Reshaping an antibody against nitrogen regulatory protein P-II

The target is nitrogen regulatory protein P-II from Novosphingobium: MGEGMTTTDAMIEIRAVIRPARLDPLRAALRQIPEFPGMSVIKIDGCSALWVEQSEPGGIKRDLLDYTPKAMVTIVAPESAVEVLIATIHRIAHTGRMGDGLIWTCRVENFIRITTPA

The starting antibody Fv, numbered sequentially along each chain: VH: EVQLLESGGGLVQPGGSLRLSCAASGFDFSTSEMNWVRQAPGKGLEWVSSIGGLLGRIYYADSLKGRFTISRDNSKNTLYLQMNSLRAEDTAVYYCARGPPNGMGIWGQGTLVTVSS VL: QSVLTQPPSASGTPGQRVTISCTGTSSGSVDMDLVSWYQQLPGTAPKLLIYGATRRASGVPNRFSGSKSGTSASLAISGLRSEDFADYYCGTWDSSLKEFVFGGGTRLEIK

Co-folded model of the target and the binder:
Amino acid sequence: MGEGMTTTDAMIEIRAVIRPARLDPLRAALRQIPEFPGMSVIKIDGCSALWVEQSEPGGIKRDLLDYTPKAMVTIVAPESAVEVLIATIHRIAHTGRMGDGLIWTCRVENFIRITTPA
Amino acid sequence: EVQLLESGGGLVQPGGSLRLSCAASGFDFSTSEMNWVRQAPGKGLEWVSSIGGLLGRIYYADSLKGRFTISRDNSKNTLYLQMNSLRAEDTAVYYCARGPPNGMGIWGQGTLVTVSS
Amino acid sequence: QSVLTQPPSASGTPGQRVTISCTGTSSGSVDMDLVSWYQQLPGTAPKLLIYGATRRASGVPNRFSGSKSGTSASLAISGLRSEDFADYYCGTWDSSLKEFVFGGGTRLEIK
């Protein structure tokens, strides 16, 4: 049984799309945060609207159909941890170049930790 | 140099209002979680409130019953605590502190609020 | 009705080791894995010593250590020095109250 899985703290899903090269620095930084519950990573291909606006003049934008590798990071954490986790992602993912990524949150309606059966 | 400097304390009558300020320097204030913590003379620490940096989530100790309001002005690197309907038991040194509540790593030196006739 | 219970005092002899306990409620509303410890010298602001129950803050000597077991956390101070005689507070987030809570504090005195 999943006894002890009930929590009174609301759970929030944090998602971020970041450059793949920032994953290792991000993992290192997050491990220093006691509230960090772990993360999942999905490799994705992204197509940024900013490329359309930055295209060289003179024809059809070559990069309009191009995808670049990105990493999607997912963290599910108590709401009390969300500010420190997001601040860390924001700081580590930032390079100052266009396309550093984005972060969003979703409320988690139900949360169950998979544990050893009784 | 990372610094926090509280101001705005003083003597106030019961039922009165006071606004505390905390000037921050030496770190990225706009992304930092900030806290108010108070300590009555001769007593222990009591957490008052926190405000997040990026999302701005706000929490209060329930005992304050909506009398206190935390806010921040990121353009001025300043944290505020508006205290209304003050009571004698609100007499304390009020500290501002930087960090998540579970790890308040930087503290100011505090400002004294005295609520007395 | 303290959510976190600390002994009101502890005593030690310079050079020896002392531990200070911090016990949470059995309700599970506090996470003792996230306890932080603060030192307060007389007339000064608190200083963070330990966070995440066991991690030393920057600049804190390694004679300060934290531990946890079940609903309890402890601060240990080895090689006691005269500057260690101060008030010590534990604290953690209480998820049912949605607020940070401090223990009542422990005054460490010279024996």

All structures and binding effects here come from computation, not experiment.

1. What happens with VH G103D and VL R55K? Result: the mutant ranks about level with the starting design, which is kept. VH position 103 makes no lasting contact as either glycine or aspartate. VL Arg55 hydrogen-bonds to the backbone of target Arg31 and Gln32 and lies against target Pro34. Lysine keeps only the proline contact, which suggests those hydrogen bonds are not essential.

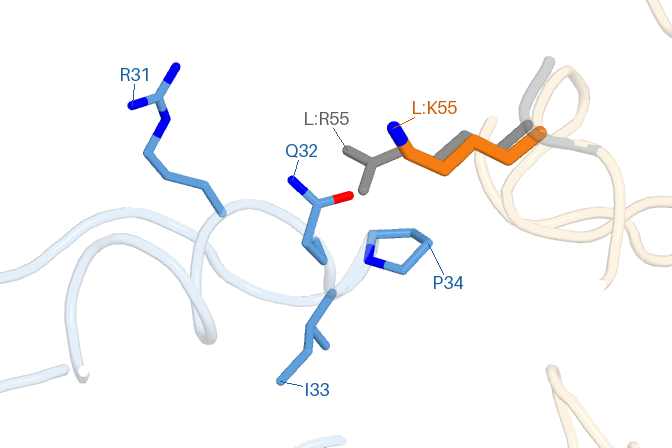
VL R55K near target Arg31, Gln32 and Pro34, with the old side chain gray, the new one orange and target residues blue. Each close-up shows one of several predicted models, with close polar atoms joined by dashes; the discussion ignores those that don't recur across predictions.

2. How does VL K98M fare? Result: it is predicted to diminish binding sharply. Lys98, in CDR-L3, forms a salt bridge with target Glu79, and with methionine the antibody has no reliable placement. Methionine is similar in length but uncharged, so the missing charge pair is the likely cause.

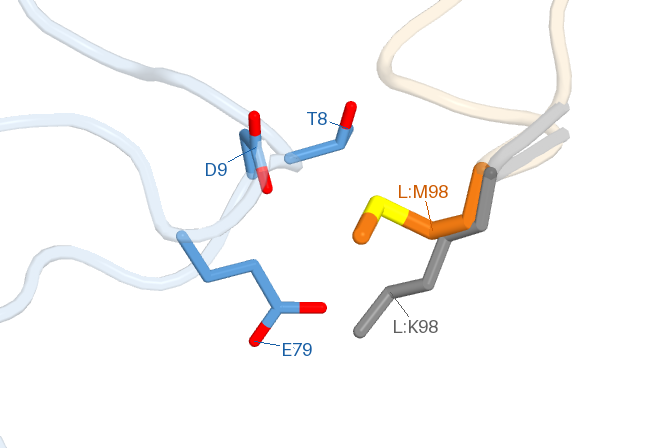
VL K98M overlaid on the earlier pose, near target Thr8, Asp9 and Glu79.

3. What about VH P100I with VL R55V? Result: the modelled interface deteriorates badly. Pro100, in CDR-H3, rests against target Val84. Isoleucine is also hydrophobic but lacks the ring that restrains the loop, while valine cannot reproduce the hydrogen bonds of VL Arg55. The mutant's pose is uncertain, and either substitution could be responsible.

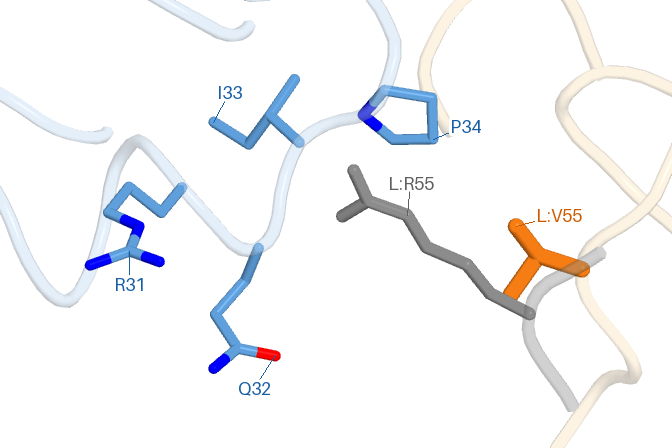
VL R55V beside target Arg31, Gln32, Ile33 and Pro34.

4. What do tyrosines at the same sites, VH P100Y and VL R55Y, do? Result: this mutant ranks far lower, with no dependable pose. A broad ring may not fit where proline meets target Val84, or may be a poor stand-in for the flexible arginine beside target Pro34. The two effects cannot be separated.

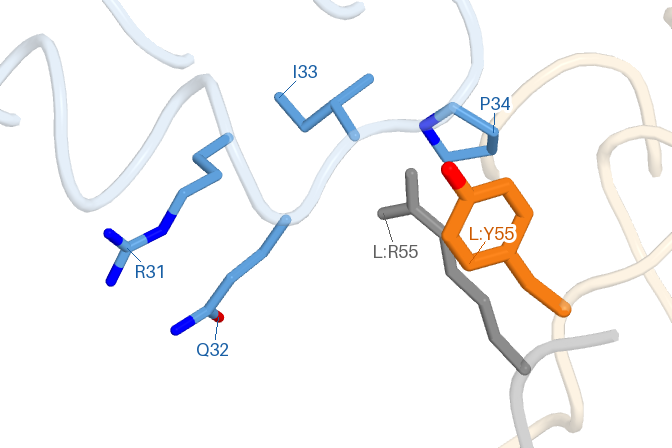
VL R55Y with target residues Arg31 through Pro34.

5. How do VH L55M, VH P100L and VL L34R work together? Result: predicted binding diminishes greatly, and no convincing complex forms. All three original side chains pack against the target: VH Leu55 against Glu83 and Ile86, VH Pro100 against Val84, and VL Leu34 against Pro34 and Glu35. Arginine might in principle pair with Glu35, but reshaping three contacts at once may be too disruptive.

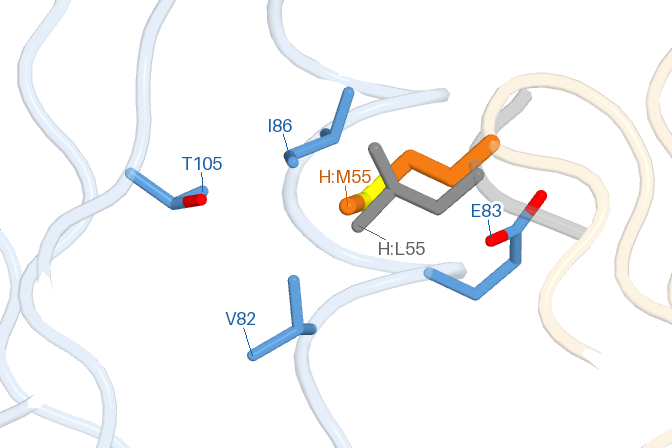
VH L55M near target Val82, Glu83 and Ile86.

6. What follows from VH T31I and G52H? Result: the modelled interface deteriorates severely. Thr31 only grazes target Ala87, and Gly52 only grazes target Glu83. However, Gly52 directly precedes the CDR-H2 stretch, VH residues 53 to 57, whose backbone hydrogen-bonds to Glu83. Histidine could crowd that arrangement, though without a trustworthy pose isoleucine cannot be cleared.

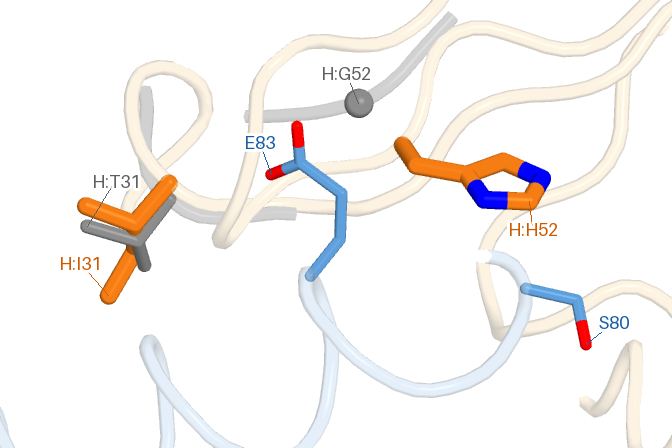
VH G52H and T31I overlaid on the earlier pose, with target Ser80 and Glu83.

7. What is the effect of VH T31Y, VH S32A and VL L34F? Result: the combination is predicted to boost binding and becomes the best design so far. Where threonine scarcely reached target Ala87, VH Tyr31 lies along Ala87, His90 and Arg91 of the target helix and hydrogen-bonds to His90. VH position 32 still makes no steady contact, and VL Phe34 covers target Pro34 and Glu35 as leucine did. VH Asn102 also gains a hydrogen bond to Glu35. Tyrosine, with its broad ring and polar tip, is a plausible contributor, but it is not tested alone.

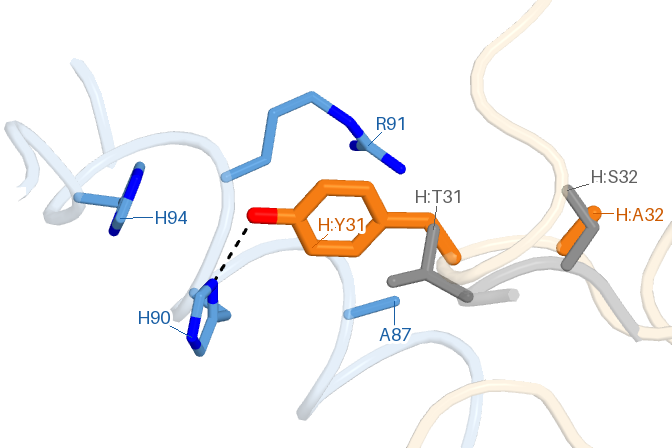
VH T31Y and S32A near target Ala87, His90, Arg91 and His94.

8. What comes of adding VH L55F, VH R57K and VL G52S? Result: the mutant ranks far below the best design so far, and its placement is unreliable. Phenylalanine may be too bulky for the spot VH Leu55 fills against target Glu83 and Ile86. VH Arg57 here touches Glu83 and forms a salt bridge with target Glu79; lysine keeps the charge but alters the geometry. Serine adds a side chain where VL Gly52 brushes target Pro34. Any of these could contribute.

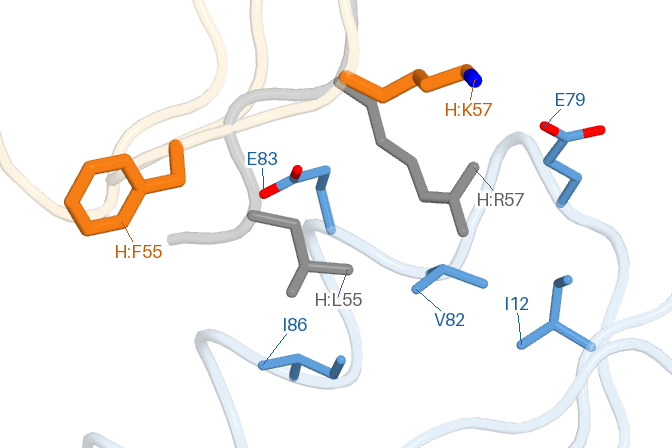
VH L55F and R57K overlaid on the earlier pose, near target Glu79, Glu83 and Ile86.

9. Where do VH G53Q and VL F34L lead? Result: a steep drop in predicted binding, with no credible pose. Leucine at VL 34 already packed against target Pro34 and Glu35 in the starting design, so suspicion falls more on glutamine. VH Gly53 binds target Glu83 through its backbone, and a long side chain may disturb that turn.

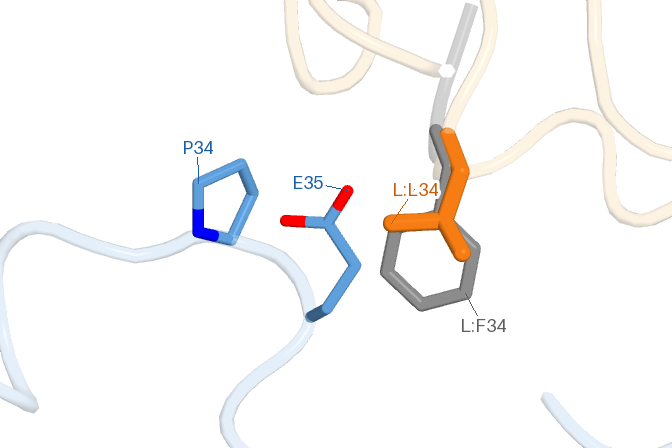
VL F34L next to target Pro34 and Glu35.

10. How about VH G53A with R57N? Result: the modelled interface improves, and this is now the best design so far. Ala53 preserves the backbone hydrogen bond to target Glu83, so a methyl group apparently fits. Asn57 gives up arginine's salt bridge with target Glu79, but keeps the backbone bond and packing at Glu83 and adds another hydrogen bond to it. A short amide may suit this carboxylate well, although the two substitutions share the credit.

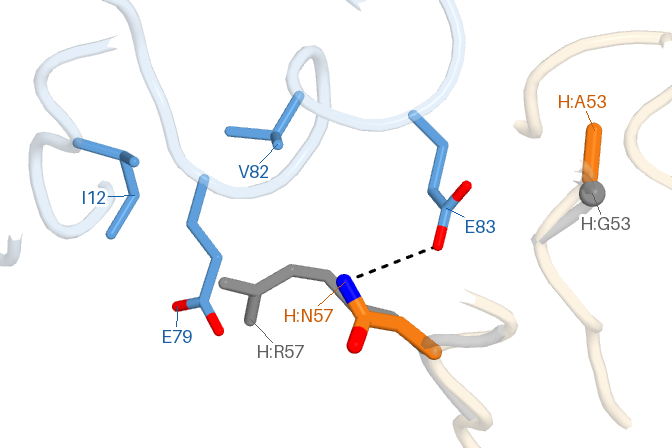
VH R57N and G53A near target Glu79, Val82 and Glu83.

11. What do VL G28V and F34W bring? Result: the mutant ranks much lower. Position 28 has no steady target contact before or after, and tryptophan still meets target Pro34 and Glu35, but the antibody shifts on the target. The contacts alone do not explain the loss. The larger ring, or a CDR-L1 loop strained by losing glycine, could be behind it.

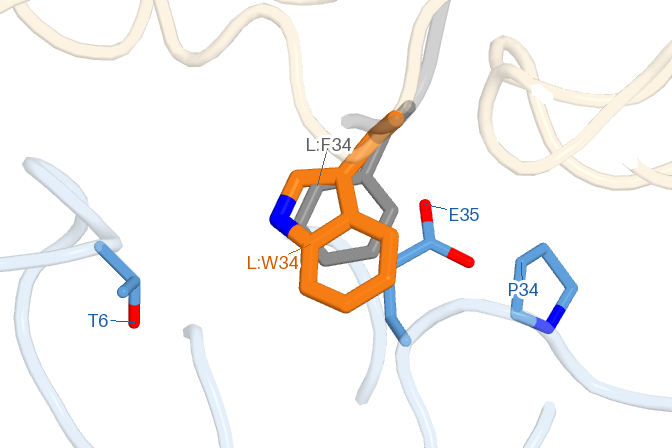
VL F34W with target Thr6, Pro34 and Glu35.

12. And VH G103R on its own? Result: it is predicted to boost binding, and is carried forward in the best design so far. Glycine made no lasting contact, whereas arginine reaches from CDR-H3 to hydrogen-bond with the backbone of target Gln32. Its length and hydrogen-bond donors probably explain this, since the short aspartate in mutant 1 found no partner. The gain comes despite losing the hydrogen bond from VH Glu33 to the target Val84 backbone and the packing of VL Ser95 against target Asp9.

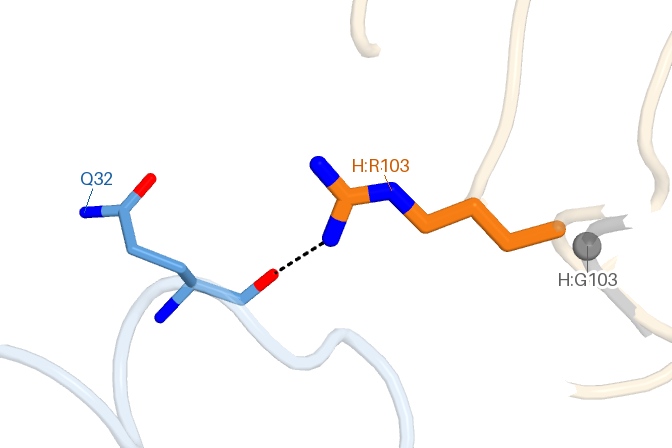
VH G103R beside target Gln32.

13. What happens with VH L54A, VH L55K and VL R55K? Result: the modelled interface deteriorates drastically, leaving no well-defined pose. Alanine removes most of the side chain with which VH Leu54 covers target Ile86, Ala87 and His90. Lysine at VH 55 puts a charge where leucine met target Ile86 as well as Glu83. VL R55K was tolerated in mutant 1, so losing the leucines is the likelier cause.

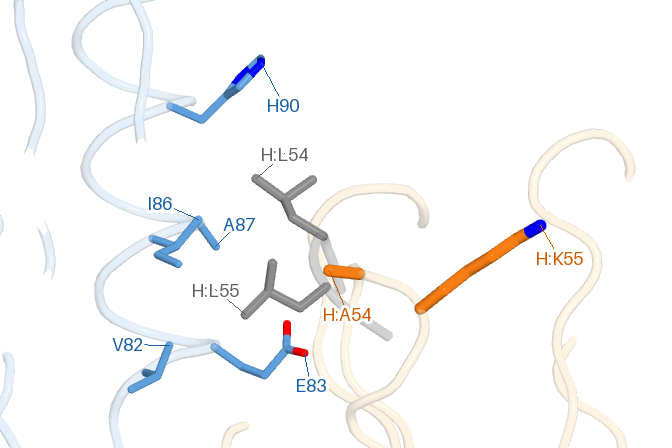
VH L54A and L55K overlaid on the earlier pose, near target Glu83, Ile86, Ala87 and His90.

14. How do VH G52Y, VL R55W and VL K98Y fare? Result: they are predicted to diminish binding heavily, and the pose becomes uncertain. Tyrosine at VH 52 adds bulk near target Glu83, and tryptophan replaces an arginine that bonds to the target Arg31 backbone and touches Pro34. Tyrosine at VL 98 removes the salt bridge with target Glu79, which may be enough by itself, judging from mutant 2.

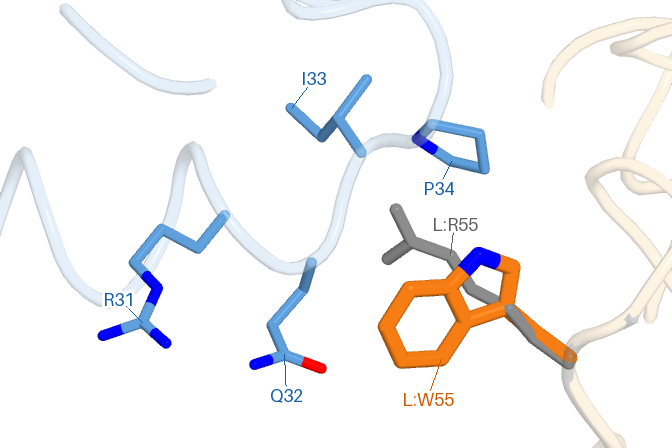
VL R55W overlaid on the earlier pose, beside target Arg31, Gln32 and Pro34.

The best design overall is mutant 12, which ranks far higher than the start and has a confidently predicted interface. It carries VH T31Y, S32A, G53A, R57N and G103R, plus VL L34F.

Its sequence: VH: EVQLLESGGGLVQPGGSLRLSCAASGFDFSYAEMNWVRQAPGKGLEWVSSIGALLGNIYYADSLKGRFTISRDNSKNTLYLQMNSLRAEDTAVYYCARGPPNRMGIWGQGTLVTVSS VL: QSVLTQPPSASGTPGQRVTISCTGTSSGSVDMDFVSWYQQLPGTAPKLLIYGATRRASGVPNRFSGSKSGTSASLAISGLRSEDFADYYCGTWDSSLKEFVFGGGTRLEIK

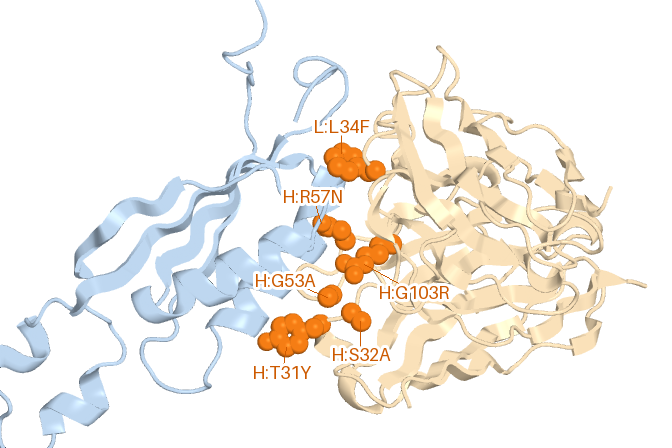
The final complex, with the target pale blue, the antibody pale orange and side chains that differ from the start as orange spheres.

What does this target want from a binder? The predictions favor a CDR-H2 loop that holds target Glu83 through the backbone of VH 53 to 57, with small residues at 52 and 53 and asparagine at 57. Along the same target helix, they favor VH Leu54 and Leu55 against Ile86, VH Pro100 against Val84, and VH Tyr31 across Ala87, His90 and Arg91.

The clearest evidence, from single substitutions, supports a positive charge at VL 98 for target Glu79 and arginine at VH 103 for the target Gln32 backbone. Around target Pro34, phenylalanine or leucine at VL 34 and arginine or lysine at VL 55 appear suitable.

The predictions argue against neutralizing VL Lys98. More tentatively, because these substitutions come only in combinations, they also argue against bulky residues at VH 52 and 53, replacing VH Pro100 or the two CDR-H2 leucines, and tryptophan at VL 34.